The starting design is a 64-residue minibinder that lays a three-stranded sheet against the strands and adjoining loops of BamE, a subunit of the beta-barrel assembly machine, from Comamonadaceae.

Target: MNTGRRLALGCALAAAAWLVGCASEPQWVPAGASRAEVLQQLGAPTATYALPTGERLQYSRQPAGFEVNNVDLDASGRVVAVTQELQEIRFGQILVDQWRVADVLRTFGRPEEISRVWSFQGEVWQWRYRQLNTPRLLYIYIDPQGVVRRYHTGDDLRFVPPNRP

Starting binder: MIEILAYSLKKLEDNIYFLQVRYKDDDGEEDDKIKEFDKNKPDPQSPFKDDKDIYDFVYKYFLR

Co-folded model of the target and the binder:
Amino acid sequence: MNTGRRLALGCALAAAAWLVGCASEPQWVPAGASRAEVLQQLGAPTATYALPTGERLQYSRQPAGFEVNNVDLDASGRVVAVTQELQEIRFGQILVDQWRVADVLRTFGRPEEISRVWSFQGEVWQWRYRQLNTPRLLYIYIDPQGVVRRYHTGDDLRFVPPNRP
Amino acid sequence: MIEILAYSLKKLEDNIYFLQVRYKDDDGEEDDKIKEFDKNKPDPQSPFKDDKDIYDFVYKYFLR
């Protein structure tokens, strides 16, 4: 289910995405490429967002994959940044008590899973990613008003040997 | 009968613990569940005081 509405307005994101991890597709898109070239190389985006400075074409490999790549275009439709968002070094951009669901979706896209825990009123959204080739999970806690209250990471137990107590 | 396959317990703050549990359900399908515990707040299903009690809680919670 896509909870990210097409109404992601008013958020400017200027990212110098000269470095990105080893992504199989979006890293072949050079700065200055046209919107048509991006679509030719990467296909239809998973989602698009209007930005004050242009447009974001989002390419998510969730739930099966480990990446979410944001291709940011300027007002002329030219690529100014390509950012693989699901990296631990980037998670500090999450502004607790300030980000809302729209900021989360515009950055990371739809999560692979949404859960609930007893001690938190709200939802726990999770994404798959890799850190130095190790499968990991990003958890973002979103309260009933749509505000981010916490985030942290954890190992992906699907790739851990049984360690039953 | 639920079979616990793996777990991970992580301390997020002084009193906040995050538990991940991978288990196999009665139909043989594997799934994951997460729990968060605050040692200072009542949790009618998960009162615990040290890490050993969390293992017993996991079994009690999934067997009910």

The binder's Phe18 and Ile34 rest against the target's Tyr139, its second strand reaches Leu157, and its third runs past Val117 and Ser119. All structures and changes in binding described here are computed, not measured. Each mutant is made from the baseline, the best design so far. Mutations are always in the binder, and residues numbered above 100 are the target's.

The first mutant is p.Tyr7Trp + p.Arg22Lys + p.Ile34Pro. Tyr7 lies along Asn163 to Pro165, Arg22 against Leu157 and Arg158, and Ile34 among Ser115, Val117, Val124 and Tyr139. Should these mutations be adopted, the target is predicted to be held more weakly. No reliable pose emerges. Proline is a plausible culprit, since it suits strands poorly and removes a well-packed side chain.

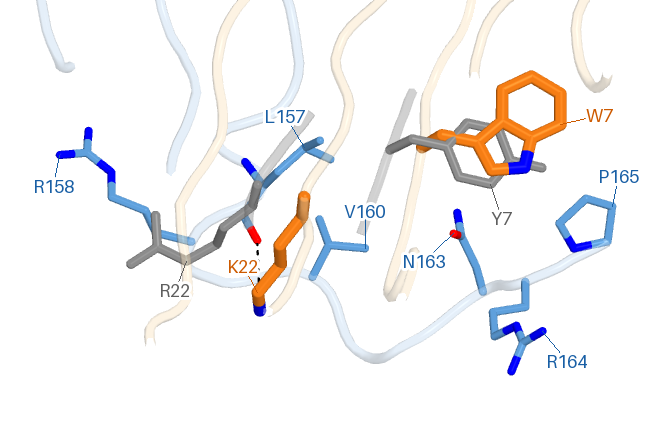
Mutations p.Tyr7Trp and p.Arg22Lys near Leu157, Arg158 and Asn163 to Pro165, with old side chains gray, new ones orange and target residues blue. Dashes in these pictures mark polar contacts in a single prediction; the discussion ignores those that don't recur across predictions.

In p.Ala6Leu + p.Lys10Gln + p.Gln20Lys, Ala6 only grazes the target, Lys10 hydrogen-bonds to the Thr153 backbone, and Gln20 bonds to Tyr139 and the Asp155 backbone. Should the binder carry these mutations, its predicted affinity falls. Its placement is uncertain, perhaps because lysine cannot both donate and accept hydrogen bonds as glutamine does.

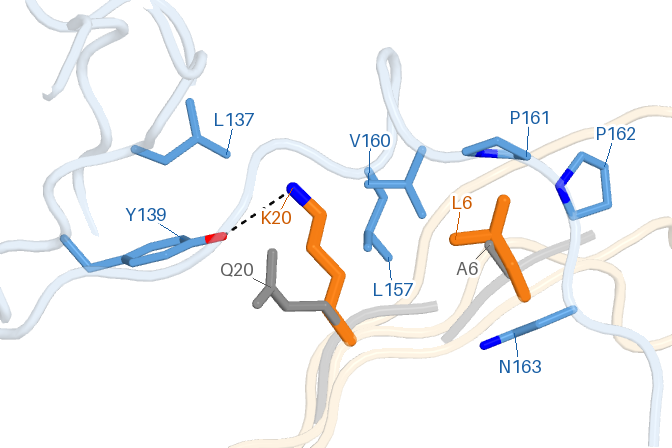
Mutations p.Gln20Lys and p.Ala6Leu near Tyr139, Leu157 and Pro161.

In p.Leu12Ser + p.Phe18His + p.Asp43Trp, Leu12 and Phe18 share His152, Phe18 also meets Tyr139, and Asp43 leans on Trp118. With these changes, computed affinity falls steeply. The complex has no dependable arrangement. Making two neighboring nonpolar residues polar probably weakens the cover over the target's rings.

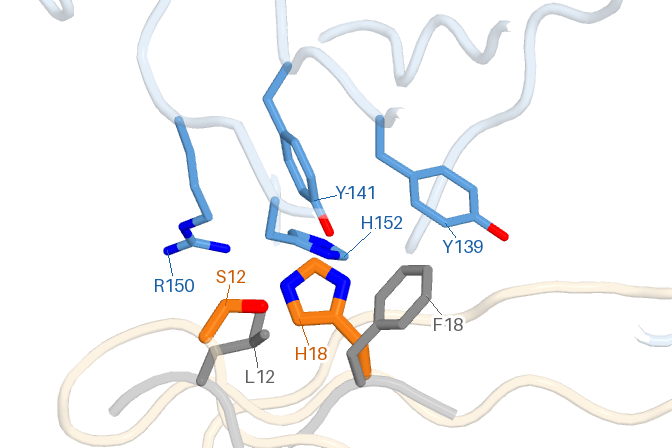
Mutations p.Phe18His and p.Leu12Ser, overlaid on the baseline pose near Tyr139 and His152.

The mutation p.Glu36Leu replaces a glutamate that lies against Val117, hydrogen-bonds to Ser119 and Tyr141, and forms a salt bridge with Arg150. Against the baseline, this mutant wins on predicted affinity by a wide margin, and it becomes the new baseline. Leu36 packs against Val117 and Tyr141 and keeps the backbone bond to Ser119, while the binder's Glu13 takes over the salt bridge. Leucine likely fills the site without the cost of stripping water from a charge.

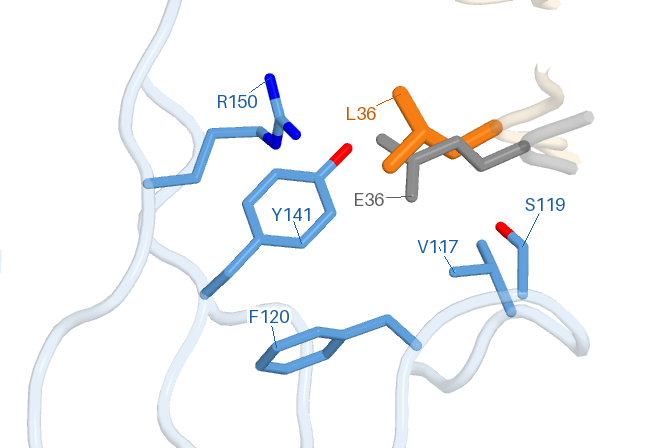
Mutation p.Glu36Leu among Val117, Ser119, Tyr141 and Arg150.

In p.Ser8Lys + p.Arg22Tyr + p.Phe62Ile, Ser8 brushes Leu157, Arg22 bonds to the backbone of Leu157 and Val160, and Phe62 has no lasting contact. Should this set be adopted, the modelled hold on the target is much weaker. No trustworthy pose shows why, though tyrosine cannot reproduce arginine's several hydrogen bonds.

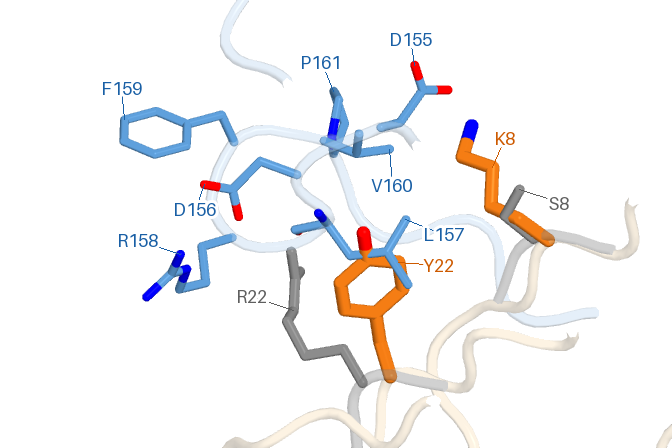
Mutations p.Arg22Tyr and p.Ser8Lys, overlaid on the baseline pose beside Asp155 to Pro161.

Taken alone, p.Arg22Tyr replaces that same link to Leu157 and Val160. Should the binder carry it, its affinity is expected to fall sharply. Tyr22 lies against Leu157 and Arg158 without either backbone bond, and the binder's Asp32 now sits near the like-charged Glu113. In this background, ring packing apparently fails to compensate.

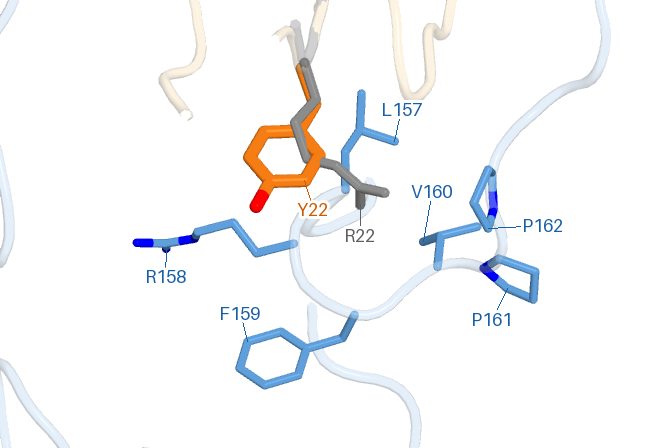
Mutation p.Arg22Tyr beside Leu157, Arg158 and Val160.

In p.Leu5Ala + p.Val21Ile + p.Asp43Phe, Leu5 pairs its backbone with Asn163, Val21 skims Leu157, and Asp43 touches Trp118. With these mutations, predicted affinity drops greatly. Ala5 adds a backbone bond to Arg164, Ile21 remains peripheral, and Phe43 leaves Trp118. That lost contact may matter, but the contacts hardly explain so large a drop.

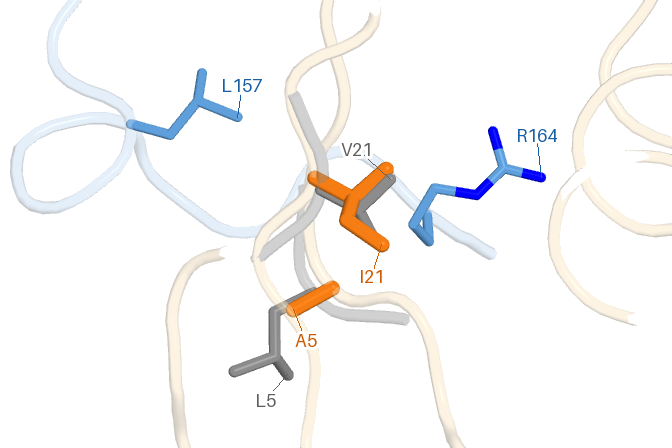
Mutations p.Leu5Ala and p.Val21Ile near Leu157 and Arg164.

In p.Tyr7Asn + p.Lys10Tyr + p.Phe37Asn, the Tyr7 backbone bonds to Asn163, Lys10 bonds to Thr153, and Phe37 just reaches Ser119. Against the baseline, the mutant loses heavily on computed affinity. Its pose is unresolved. Trading two aromatic strand residues for asparagine could unsettle the binder's own sheet.

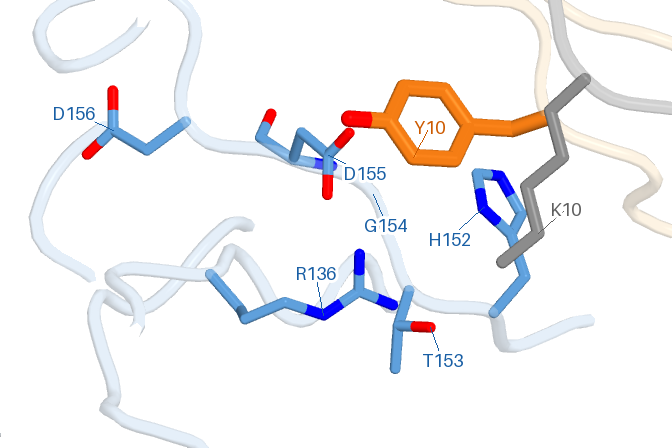
Mutation p.Lys10Tyr, overlaid on the baseline pose near Arg136, His152 and Thr153.

The mutant p.Lys10Arg + p.Leu12Glu + p.Gln20Arg alters the contacts with Thr153, His152 and the Tyr139 and Asp155 pair, respectively. Should it be adopted, the target is expected to be held far more weakly. No clear docking results. Charges at positions 12 and 20 may be costly where neutral residues fit closely.

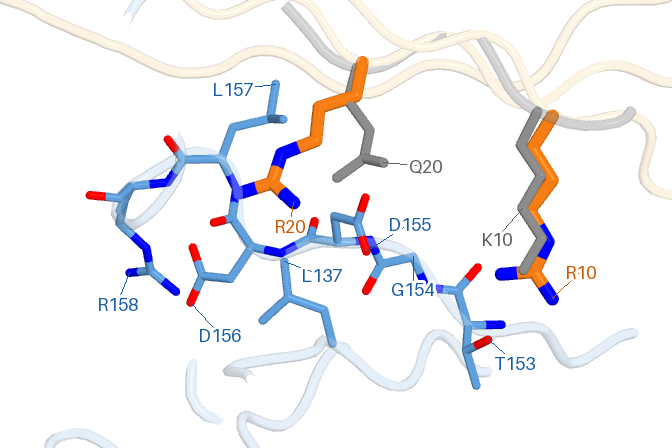
Mutations p.Gln20Arg and p.Lys10Arg, overlaid on the baseline pose along Thr153 to Arg158.

In p.Gln20Lys + p.Arg22Tyr + p.Asp43Glu, Gln20 and Arg22 both grip the loop around Leu157, while Asp43 meets Trp118. Should the binder carry all three mutations, its modelled affinity falls a long way. The pose is uncertain, and p.Arg22Tyr, already costly alone here, could account for the loss.

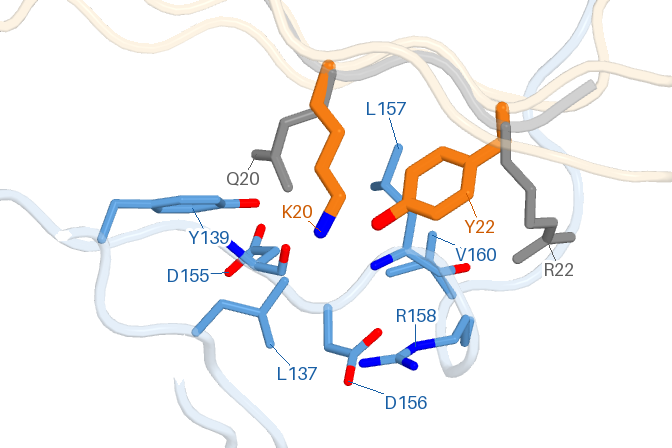
Mutations p.Arg22Tyr and p.Gln20Lys, overlaid on the baseline pose near Tyr139, Asp155 and Leu157.

In p.Arg22Tyr + p.Lys35Glu + p.Phe62Ile, Arg22 holds the loop backbone, Lys35 grazes Val117, and Phe62 makes no steady contact. With this combination, predicted affinity rises, and all three mutations enter the baseline. Tyr22 again lies on Leu157 and Arg158. Glu35 packs against Val117 and Trp118 and bonds to the Trp118 backbone, Ile62 replaces Asp43 against that tryptophan, and Leu36 pairs backbone to backbone with Ser119. The other two mutations fared badly alongside p.Ser8Lys, which points to Glu35 and a firmer hold around Trp118.

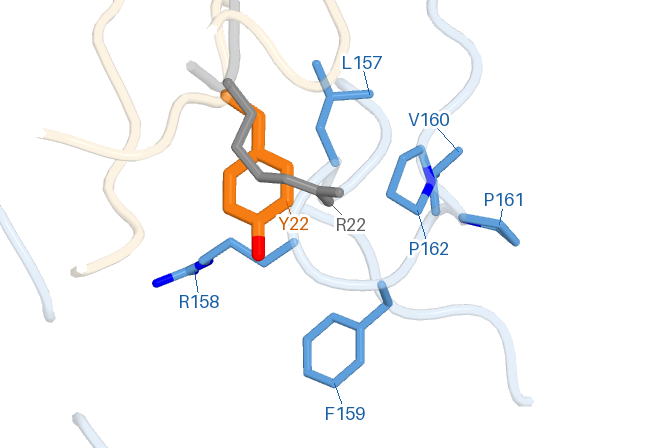
Mutation p.Arg22Tyr alongside Leu157 to Pro162.

In p.Ala6Asp + p.Glu35Met + p.Leu36Trp, Ala6 lies at the fringe near Leu157, while Glu35 and Leu36 hold Val117 to Ser119. Against the baseline, this mutant loses badly on predicted affinity. It finds no convincing pose. Methionine lacks glutamate's hydrogen-bonding oxygens, and tryptophan may be too large for leucine's site.

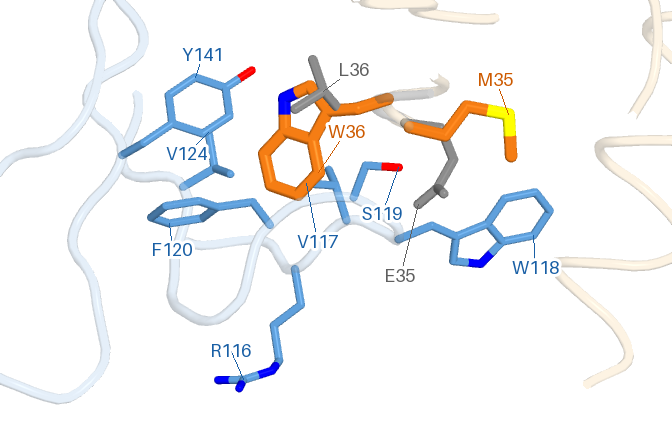
Mutations p.Leu36Trp and p.Glu35Met, overlaid on the baseline pose near Val117, Trp118 and Tyr141.

In p.Glu3Asp + p.Asp31Ser + p.Asp32Ala, Glu3 forms a salt bridge with Arg164, Asp31 brushes the target's Arg6, and Asp32 sits near Glu113. Should these be adopted, the target is predicted to be held about equally tightly, so the baseline stays. Asp3 keeps the bridge, Ser31 is free, and Ala32 no longer repels Glu113. That relief is either small or offset, perhaps by Leu36 packing less against Ser119.

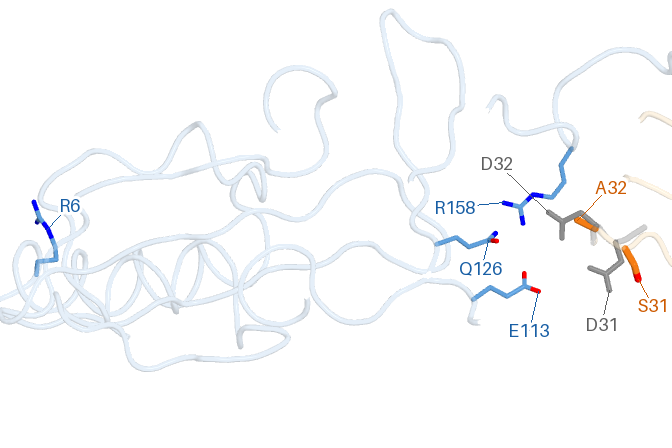
Mutations p.Asp32Ala and p.Asp31Ser near the target's Arg6, Glu113 and Arg158.

The reversion p.Glu35Lys replaces the glutamate lying against Val117 and Trp118. Should the binder carry it, its computed affinity falls sharply. No reliable pose remains. This single change shows that the baseline depends on Glu35, probably because a carboxylate can accept a hydrogen bond from the Trp118 backbone and lysine's amine cannot.

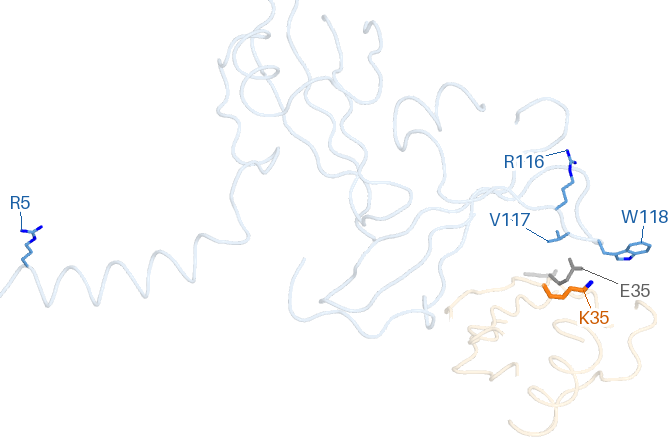
Mutation p.Glu35Lys beside Arg116, Val117 and Trp118.

In p.Glu13Leu + p.Phe18Met + p.Tyr22Asp, Glu13 pairs with Arg150, Phe18 sits on Tyr139 and His152, and Tyr22 covers Leu157 and Arg158. With these mutations, expected affinity falls greatly. The binder cannot be placed with confidence. A salt bridge and two rings disappear together, and any of them could be responsible.

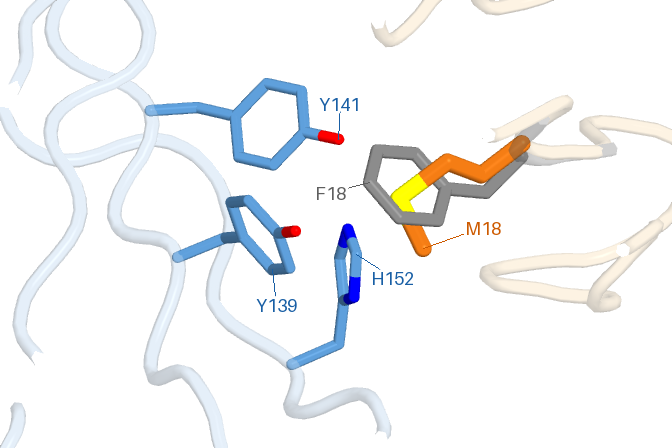
Mutation p.Phe18Met, overlaid on the baseline pose near Tyr139, Tyr141 and His152.

In p.Lys10Gln + p.Phe37Leu + p.Lys41Pro, Lys10 bonds to the Thr153 backbone near the like-charged Arg136, Phe37 skims Trp118 and Ser119, and Lys41 has no regular partner. Against the baseline, the mutant roughly ties on predicted affinity and is not kept. Gln10 preserves the bond, Leu37 packs against Trp118, and Pro41 stays clear. Position 10 seems not to need a charge.

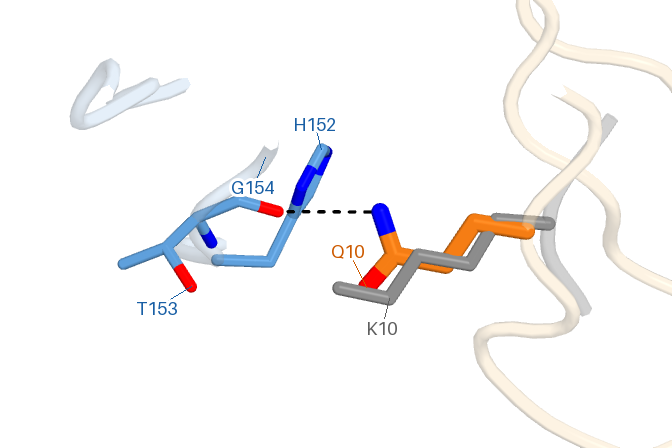
Mutation p.Lys10Gln beside His152, Thr153 and Gly154.

In p.Ile16Leu + p.Asp32Thr + p.Asp38Lys, Ile16 grazes Arg150, Asp32 faces Glu113, and the Asp38 backbone bonds to Ser119. Should these be adopted, the modelled hold on the target is tighter, and the mutant becomes the baseline. Thr32 packs against Arg158, while Leu16 and Lys38 touch only lightly. Gln20 trades its Tyr139 bond for one to the Leu157 backbone, Leu36 leaves Tyr141, and Lys10 no longer crowds Arg136. The Ala32 mutant also shed the charge without a gain, so threonine's packing may help, although no mutation is isolated.

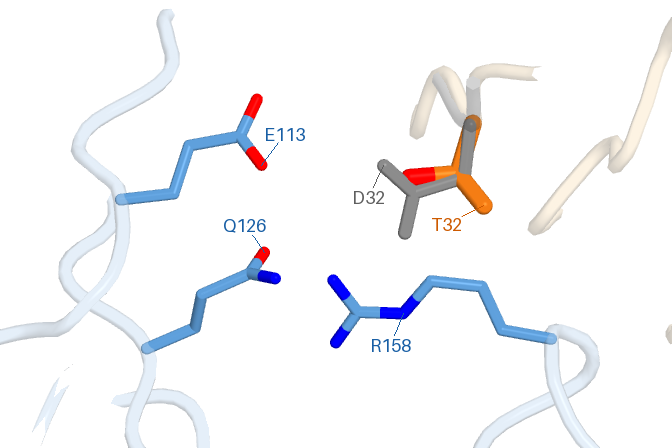
Mutation p.Asp32Thr near Glu113, Gln126 and Arg158.

The mutation p.Ala6Val enlarges a residue that just reaches Leu157. Should the binder carry it, its predicted affinity holds about steady, and the baseline is unchanged. Val6 packs against Leu157 and Pro162, Glu3 pairs with Arg164, and Gln20 returns from the Leu157 backbone to Tyr139. Extra contact at this edge appears to add little.

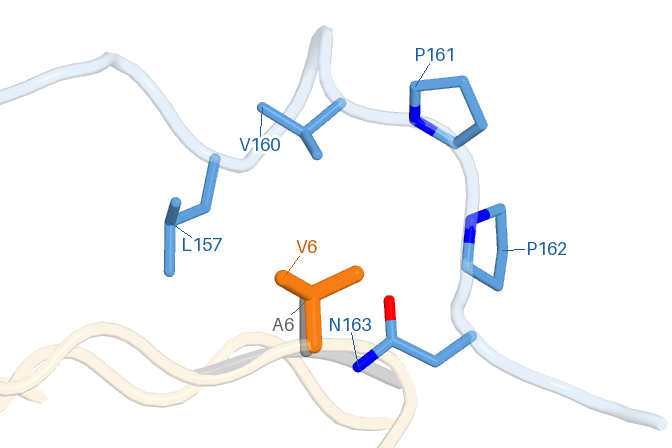
Mutation p.Ala6Val near Leu157, Pro161 and Pro162.

The best design overall carries p.Ile16Leu + p.Arg22Tyr + p.Asp32Thr + p.Lys35Glu + p.Glu36Leu + p.Asp38Lys + p.Phe62Ile. It is predicted to bind far better than the starting design, through a confidently modelled interface.

Final binder: MIEILAYSLKKLEDNLYFLQVYYKDDDGEEDTKIELFKKNKPDPQSPFKDDKDIYDFVYKYILR

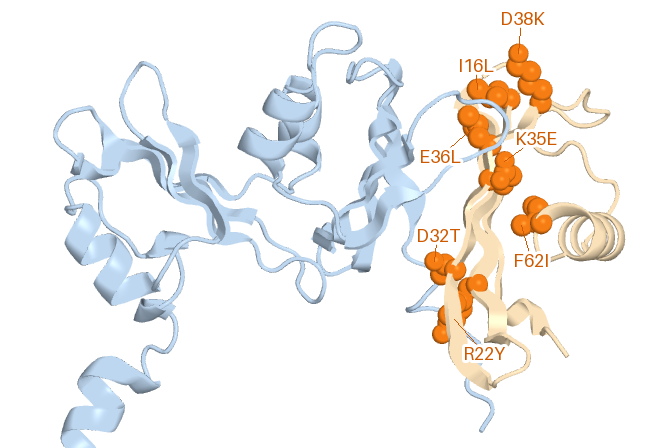
The final complex, with the target pale blue, the binder pale orange and side chains that differ from the start as orange spheres.

The predictions favor above all a close fit along the target's Val117 to Ser119. Single mutations support a moderately sized nonpolar residue, leucine, at binder position 36 and a hydrogen-bond acceptor, glutamate, at 35. Beside them, Ile34 covers Val117, Val124 and Tyr139, while Phe37, Phe57, Tyr61 and Ile62 gather around Trp118.

Elsewhere the evidence comes mostly from combined mutations. It favors nonpolar Leu12 and aromatic Phe18 over His152 and Tyr139, acidic Glu13 opposite Arg150, a hydrogen-bond donor at 10 for Thr153, and neutral Gln20 against the Asp155 to Leu157 backbone. A small uncharged residue suits position 32, and tyrosine at 22 is favored only in the company of Glu35 and Ile62. The predictions argue against lysine at 35 in that setting and glutamate at 36, and less firmly against tryptophan at 36, proline at 34, polar residues at 12 and 18, and a positive charge at 20.